# A helical minibinder for a sigma factor-like protein

## The target and its site

Our target is a sigma factor-like helix-turn-helix DNA-binding protein from Coprococcus, or possibly one domain of it. The site is mostly helical, a long strip of hydrophobic side chains interspersed with charges, and we approach it with a 71-residue minibinder.

Here is the target: METSKKEENHIKITWLNRYRKAVREEQLILDEIQRLRESRMFPSLVLDGMPHGSDHSDLSVYAVMVDEQMEKLKEWQLEKVRLYESISDRIRRVEDDNQRALLICRYIKGMSWEDIAAKLGYTWRHVHRIHSQALDGIDLKDVIECHSKSVI

And here is our starting binder: MSERQKKVIELLDKFLKRLDKLAKEAFQGGDIKEFLKKLDKLMEKNKRFLEAVKNGDDEEIDEIFEEMMKQ

The two are predicted to dock like this:
């Protein structure tokens, strides 16, 4: 009840940022899988050294490591889809076209404030004002109850 | 690099390319439910592949390779 608008906006911004965080975490895992391919599975290609032990032993080690990363990748992709649907649903409820466009550019497309300002033809101050107004249209109470439905 | 290692590298590359394609289609206006179904099938096949590699099961690796090359 005593929550300030600044505190409410911070909570909304933190929640809205979760989609781009999931996209970034997914990319970090893809980058790690690439490093495993280049550096650890085939060290003779990277380190200019002698072949390692038996073919079976080397591949088993890489399979274990890749499997761990693939499980994490699946988890983040499921989270990414879940967040995309939930966040997109809330953004679609914003009636003002400019506010909705700003939220999509920021929280779905991951654009910088500078690029958003240029794209929409606004000054930095105007972008910030539209952003604050757009956040007023985001209601998290309904989302929190739906997301916690592991009880139901 | 052995023939098994080359095949494993190629299969992993195919899985990653298929995954990227599915994600792009889903988030460029595609059907999210269809994406989830295809993701499940792809990850299940990837799990079969990695288990076959762990066990040194060349016949299973070859079978999965042929399955992936059909698409």
């Amino acid at each position: 009840m005593e929550t300030s608008k600044k505190e409410e906006n911070h909570i909304k911004i933190t929640w809205l940022n979760r989609y781009r965080k999931a996209v970034r975490e997914e990319q970090l895992i893809l980058d790690e899988i690439q490093r495993l391919r280049e550096s650890r599975m085939f060290p003779s290609l990277v380190l200019d050294g002698m072949p390692h032990g038996s073919d079976h032993s080397d591949l088993s080690v890489y399979a274990v490591m890749v499997d761990e990363q693939m499980e994490k990748l699946k988890e983040w992709q499921l989270e990414k889809v879940r967040l995309y649907e939930s966040i997109s649903d809330r953004i679609r409820r914003v009636e003002d076209d400019n506010q909705r466009a700003l939220l999509i550019c920021r929280y779905i497309k991951g654009m910088s404030w500078e690029d958003i300002a240029a794209k929409l033809g606004y000054t930095w101050r105007h972008v910030h004002r539209i952003h604050s107004q757009a956040l007023d249209g985001i209601d998290l109470k309904d989302v929190i109850e739906c997301h916690s439905k592991s009880v139901i | 690099m052995s023939e098994r290692q080359k095949k494993v590298i190629e299969l992993l590359d195919k899985f990653l390319k298929r995954l990227d394609k599915l994600a792009k289609e889903a988030f460029q206006g595609g059907d999210i439910k269809e994406f989830l179904k295809k993701l499940d099938k792809l990850m299940e096949k990837n799990k079969r592949f990695l288990e076959a590699v762990k066990n040194g099961d060349d016949e299973e690796i070859d079978e999965i390779f042929e399955e992936m090359m059909k698409q």

Every structure is computed, and every effect on binding is a judgment drawn from how a predictive model rates the interface, with nothing measured. Mutations are always in the binder, and we compare each candidate with the baseline, the best design so far.

## Helix 1 and its neighbor

We begin with Q5E/A23T. Binder Gln5 rests against target Phe42, Asp55 and Leu59, while Ala23 grazes target Lys80. The change seems to help predicted binding, so both mutations enter the baseline. Glu5 forms a salt bridge with target Arg40, though it sits near the like-charged Asp55, and Thr23 brushes Gln77 and Lys80. Either mutation could be responsible.

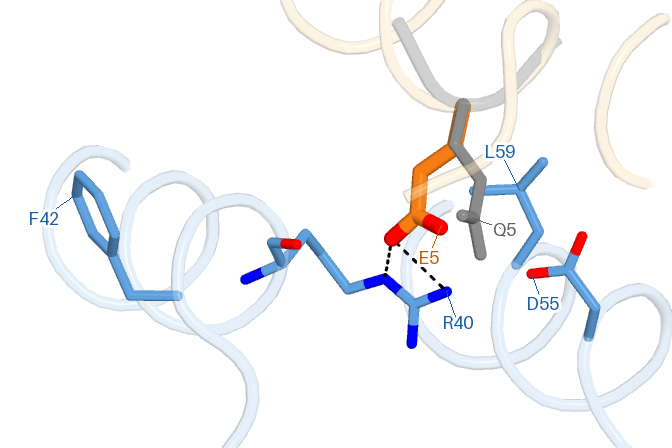
Q5E beside target Arg40, Phe42, Asp55 and Leu59, with the old side chain gray, the new one orange and target residues blue. Throughout, dashed lines are the polar contacts of just the one model drawn; the text goes by what most predictions agree on, which may be fewer bonds.

Next comes L16F/L39F. Binder Leu16 lies against target Ile33 and Met70, and Leu39, on helix 2, just reaches target Leu78. With both applied, modelled binding is presumably much reduced. No reliable pose emerges. Crowding is plausible, but we cannot say which ring would cause it.

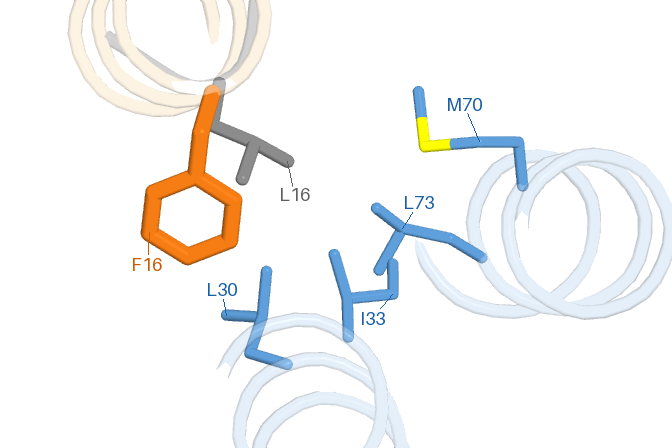
L16F, overlaid on the baseline pose, with target Leu30, Ile33, Met70 and Leu73.

In F27I, we replace a ring that touches target Lys80, Val81 and Tyr84. Carrying it, the binder is expected to attach more firmly, and we keep it. Ile27 retains Tyr84, while binder Ala26 now meets target Val81 and Leu39 meets Lys74. The smaller side chain may let the helices settle closer.

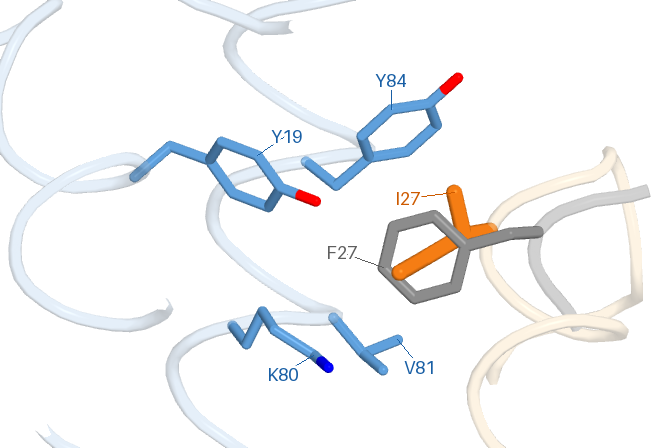
F27I with target Tyr19, Lys80, Val81 and Tyr84.

## The start of helix 2

Now take I32L/F35H. Binder Ile32 contacts target Val81, Arg82 and Glu85, and Phe35 also leans on Val81. Predicted affinity falls sharply relative to the baseline. Leu32 loses Arg82, and His35 still reaches Val81. A polar ring may cover that valine poorly, although the two mutations cannot be separated.

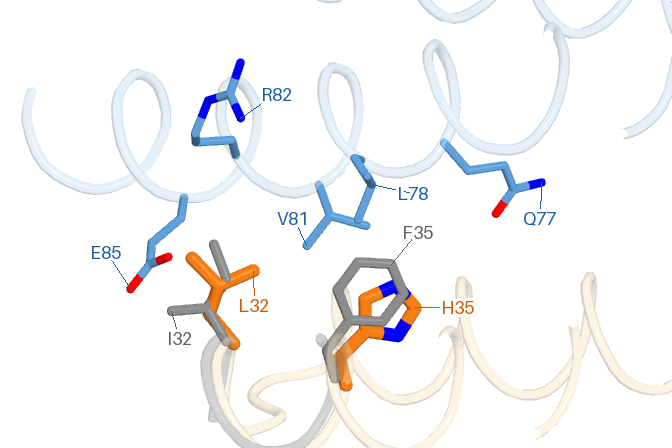
I32L/F35H with target Gln77, Leu78, Val81, Arg82 and Glu85.

I32E/K54Y changes the same isoleucine along with binder Lys54, which touches target Ala63 and Val64 and pairs with Asp67. The change seems to hurt badly in the prediction. Glu32 bridges to target Arg82 but sits near the negative Glu85. Tyr54 contacts Ser60 and Val64, hydrogen-bonding to Ser60 through the backbone, but gives up the salt bridge. Either the repulsion or the lost pairing might matter.

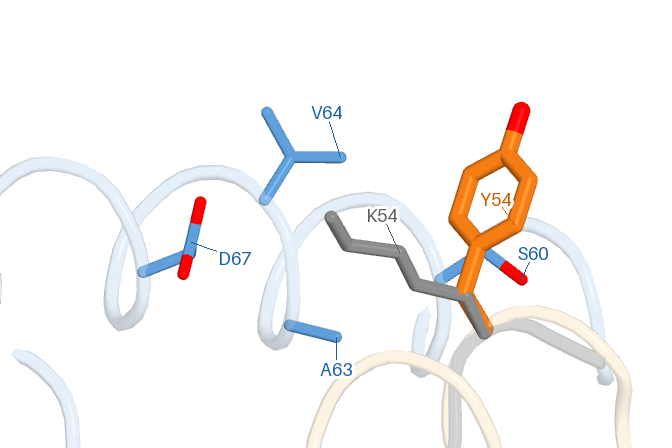
K54Y with target Ser60, Ala63, Val64 and Asp67.

Then we have I32R alone, again replacing the contact with target Val81, Arg82 and Glu85. With it applied, computed binding is presumably enhanced, and it joins the baseline. Arg32 lies along Arg82 and forms a salt bridge with Glu85, while binder Thr23 loses a hydrogen bond to target Gln77. Arginine probably suits this spot by combining a long chain for packing with a positive tip.

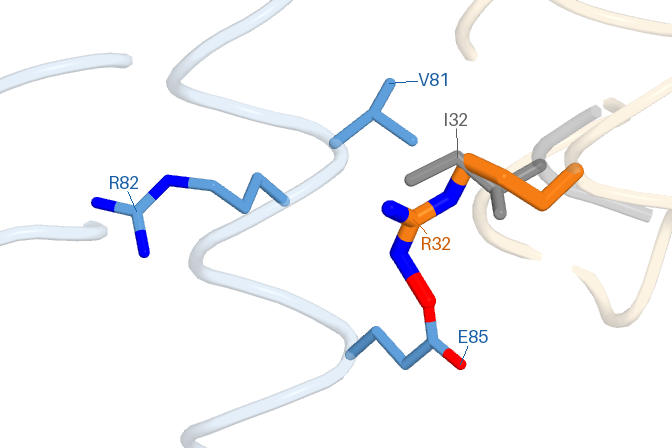
I32R with target Val81, Arg82 and Glu85.

## Small side chains along both helices

V8A trims a binder valine that only skims target Tyr62. Carrying it, the binder is predicted to attach far less firmly. Ala8 touches target Leu59, and helix 2 contacts rearrange: binder Leu50 trades target Val66 for Val64, and Lys54 loses Ser60 and Ala63. The valine may be a spacer that sets the pose.

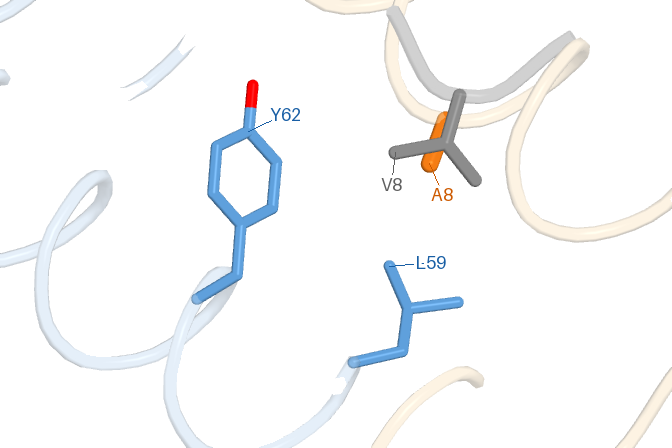
V8A with target Leu59 and Tyr62.

With T23L, we enlarge a residue in light contact with target Gln77, Lys80 and Val81. Computed affinity drops steeply against the baseline. Leu23 presses on Gln77 alone, suggesting that this position prefers something small or polar.

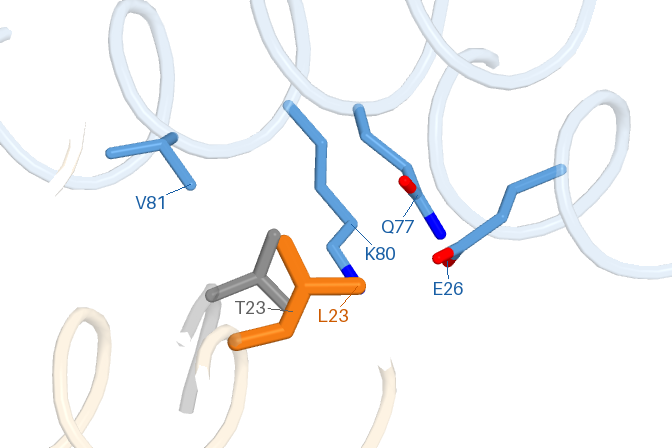
T23L with target Glu26, Gln77, Lys80 and Val81.

Nearby, A26L replaces an alanine sitting on target Val81. The change seems to hurt predicted binding severely. Leu26 touches the same valine, so the contacts offer no explanation, though space may be tight.

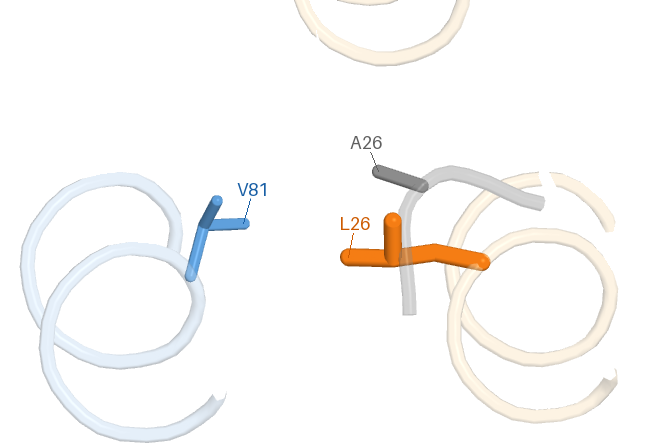
A26L with target Val81.

V53K puts a charge where binder Val53 meets target Leu59 and Ala63. With it applied, modelled binding is presumably far weaker. There is no dependable pose, perhaps because a long, charged side chain cannot fit this hydrophobic patch.

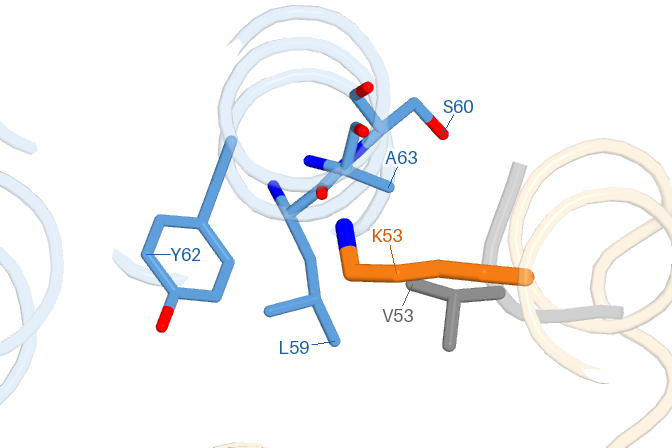
V53K, overlaid on the baseline pose, with target Leu59, Ser60, Tyr62 and Ala63.

## The body of helix 2 and the interface edges

Consider L39Y, where the leucine now rests on target Lys74 and Leu78. Carrying it, the binder should attach more firmly, according to the prediction, so we adopt it. Tyr39 keeps both contacts and hydrogen-bonds to target Gln77. Binder Thr23 gains a hydrogen bond to target Lys80 and Phe35 reaches Leu78, although Asp40 loses its salt bridge to Lys74 and Asp20 nears the like-charged Glu26. A ring with a polar tip appears to suit this mixed surface.

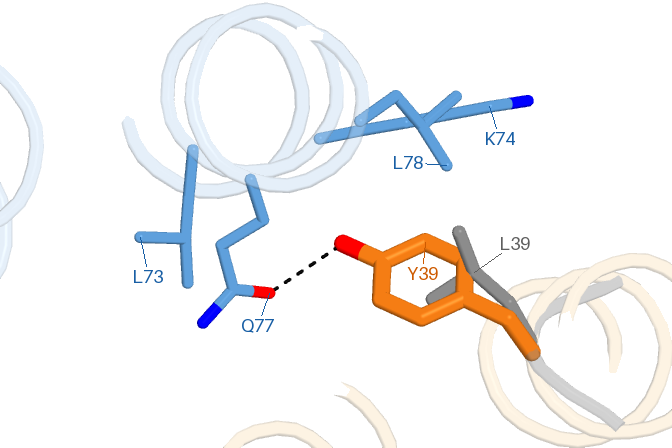
L39Y with target Leu73, Lys74, Gln77 and Leu78.

In M1Q/L50F, binder Met1 starts out against target Met41, and Leu50 against Ala63, Val66 and Asp67. Predicted affinity is maintained, and the baseline stays. Gln1 merely brushes target Asp55, while Phe50 adds Met70. Both may be harmless, or their effects may cancel.

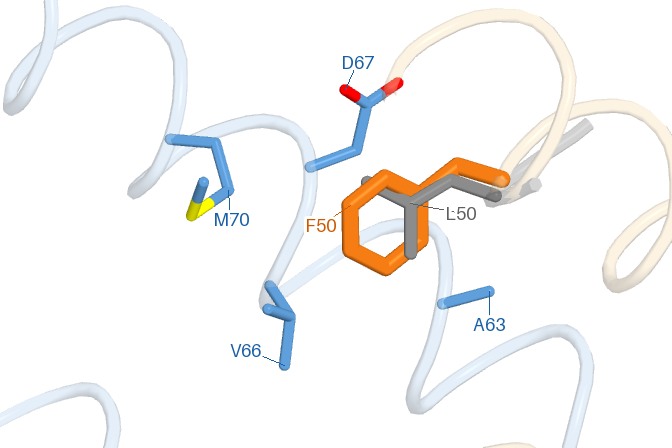
L50F with target Ala63, Val66, Asp67 and Met70.

Y39G removes the side chain spanning target Lys74, Gln77 and Leu78. The change seems to do major harm to modelled binding. Gly39 hardly reaches Lys74, and neighboring contacts shift. Lost packing and the lost hydrogen bond are likely causes, and glycine may also loosen the helix.

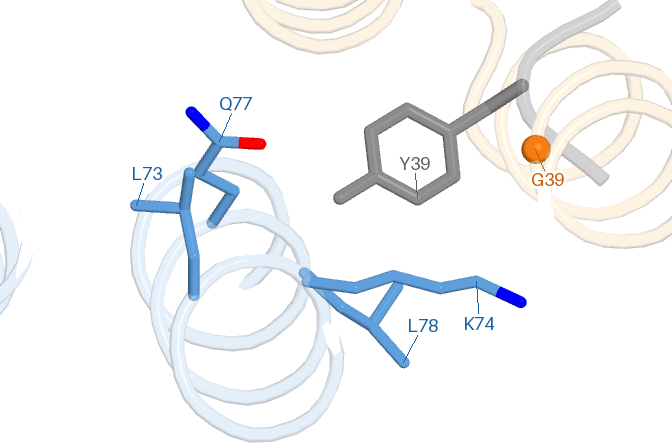
Y39G with target Leu73, Lys74, Gln77 and Leu78.

K47R alters a lysine that forms salt bridges with target Asp67 and Glu71. With it applied, computed binding is presumably maintained, and we retain lysine. Arg47 makes only glancing contact with Glu71, so those particular bridges may be dispensable, at least while the positive charge remains.

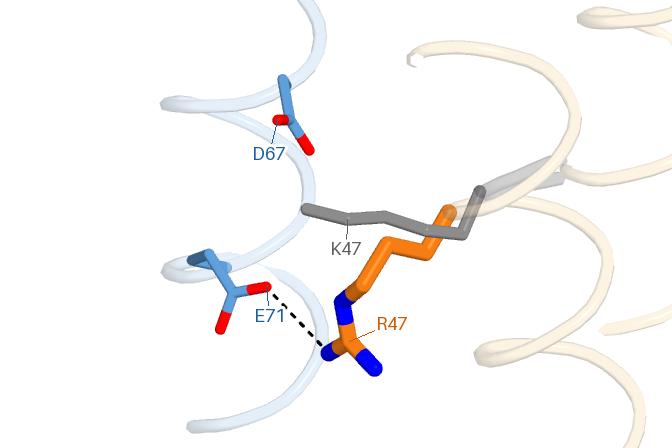
K47R with target Asp67 and Glu71.

E5Q restores the original glutamine, replacing a residue that pairs with target Arg40 and touches Leu59. Carrying it, the binder is expected to attach about as firmly, so Glu5 stays. Gln5 contacts target Met41 and Leu59 and hydrogen-bonds to Asp55, which binder Ser2 and Arg4 also engage. The two arrangements look interchangeable, hinting that A23T supplied our first gain, though the background has since changed.

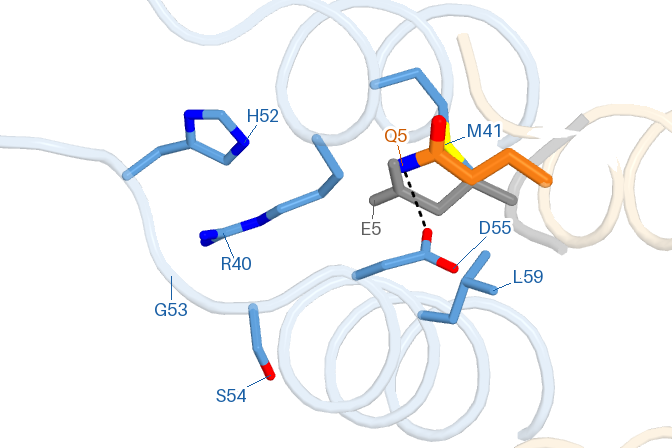
E5Q with target Arg40, Met41, His52, Gly53, Ser54, Asp55 and Leu59.

D58R reverses a charge on helix 3, where the aspartate scarcely meets target His56. Predicted affinity holds level with the baseline, which we keep. Arg58 finds no lasting partner, so it probably lies outside the working interface.

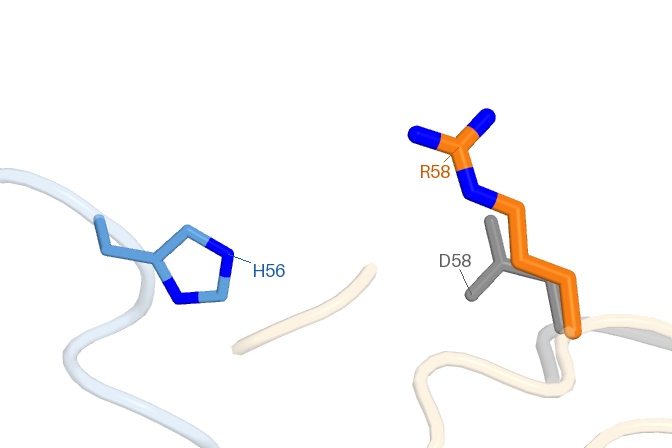
D58R with target His56.

## The whole interface

Our best design carries Q5E/A23T/F27I/I32R/L39Y. It is predicted to bind far better than the start, with a confidently modelled interface.

Its sequence is: MSEREKKVIELLDKFLKRLDKLTKEAIQGGDRKEFLKKYDKLMEKNKRFLEAVKNGDDEEIDEIFEEMMKQ

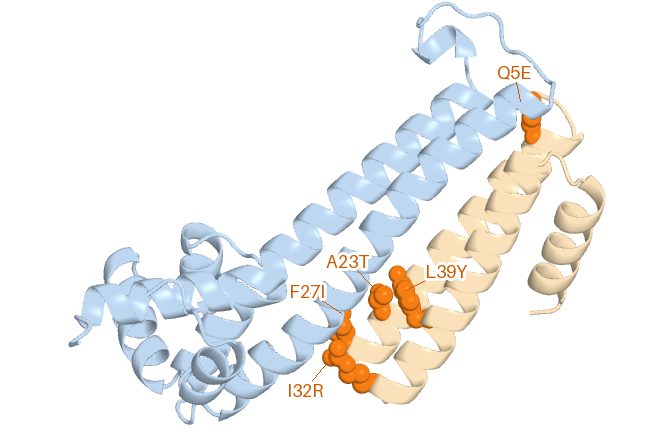
The final complex, with the target pale blue, the binder pale orange and the side chains that differ from the start as orange spheres.

So what does this target want? The predictions favor two helices presenting a hydrophobic face. Binder Val8, Leu12, Leu16, Met43, Leu50 and Val53 cover the target from Leu59 to Met70, while Ala26, Ile27 and Phe35 cover the patch around Val81 and Tyr84. Some of these roles rest on modelled contacts alone.

Where the surface turns polar, the predictions favor side chains that both pack and pair: binder Tyr39 with target Gln77, and Arg32 with Glu85. Binder Lys47 and Lys54 complement target Asp67, while positions 5, 47 and 58 tolerate the swaps we tried.

The predictions argue against putting leucine at binder positions 23 or 26, shrinking Val8, placing lysine at 53 or stripping the side chain from 39. Above all, they favor matching each side chain's size to its spot, even where it seems only lightly engaged.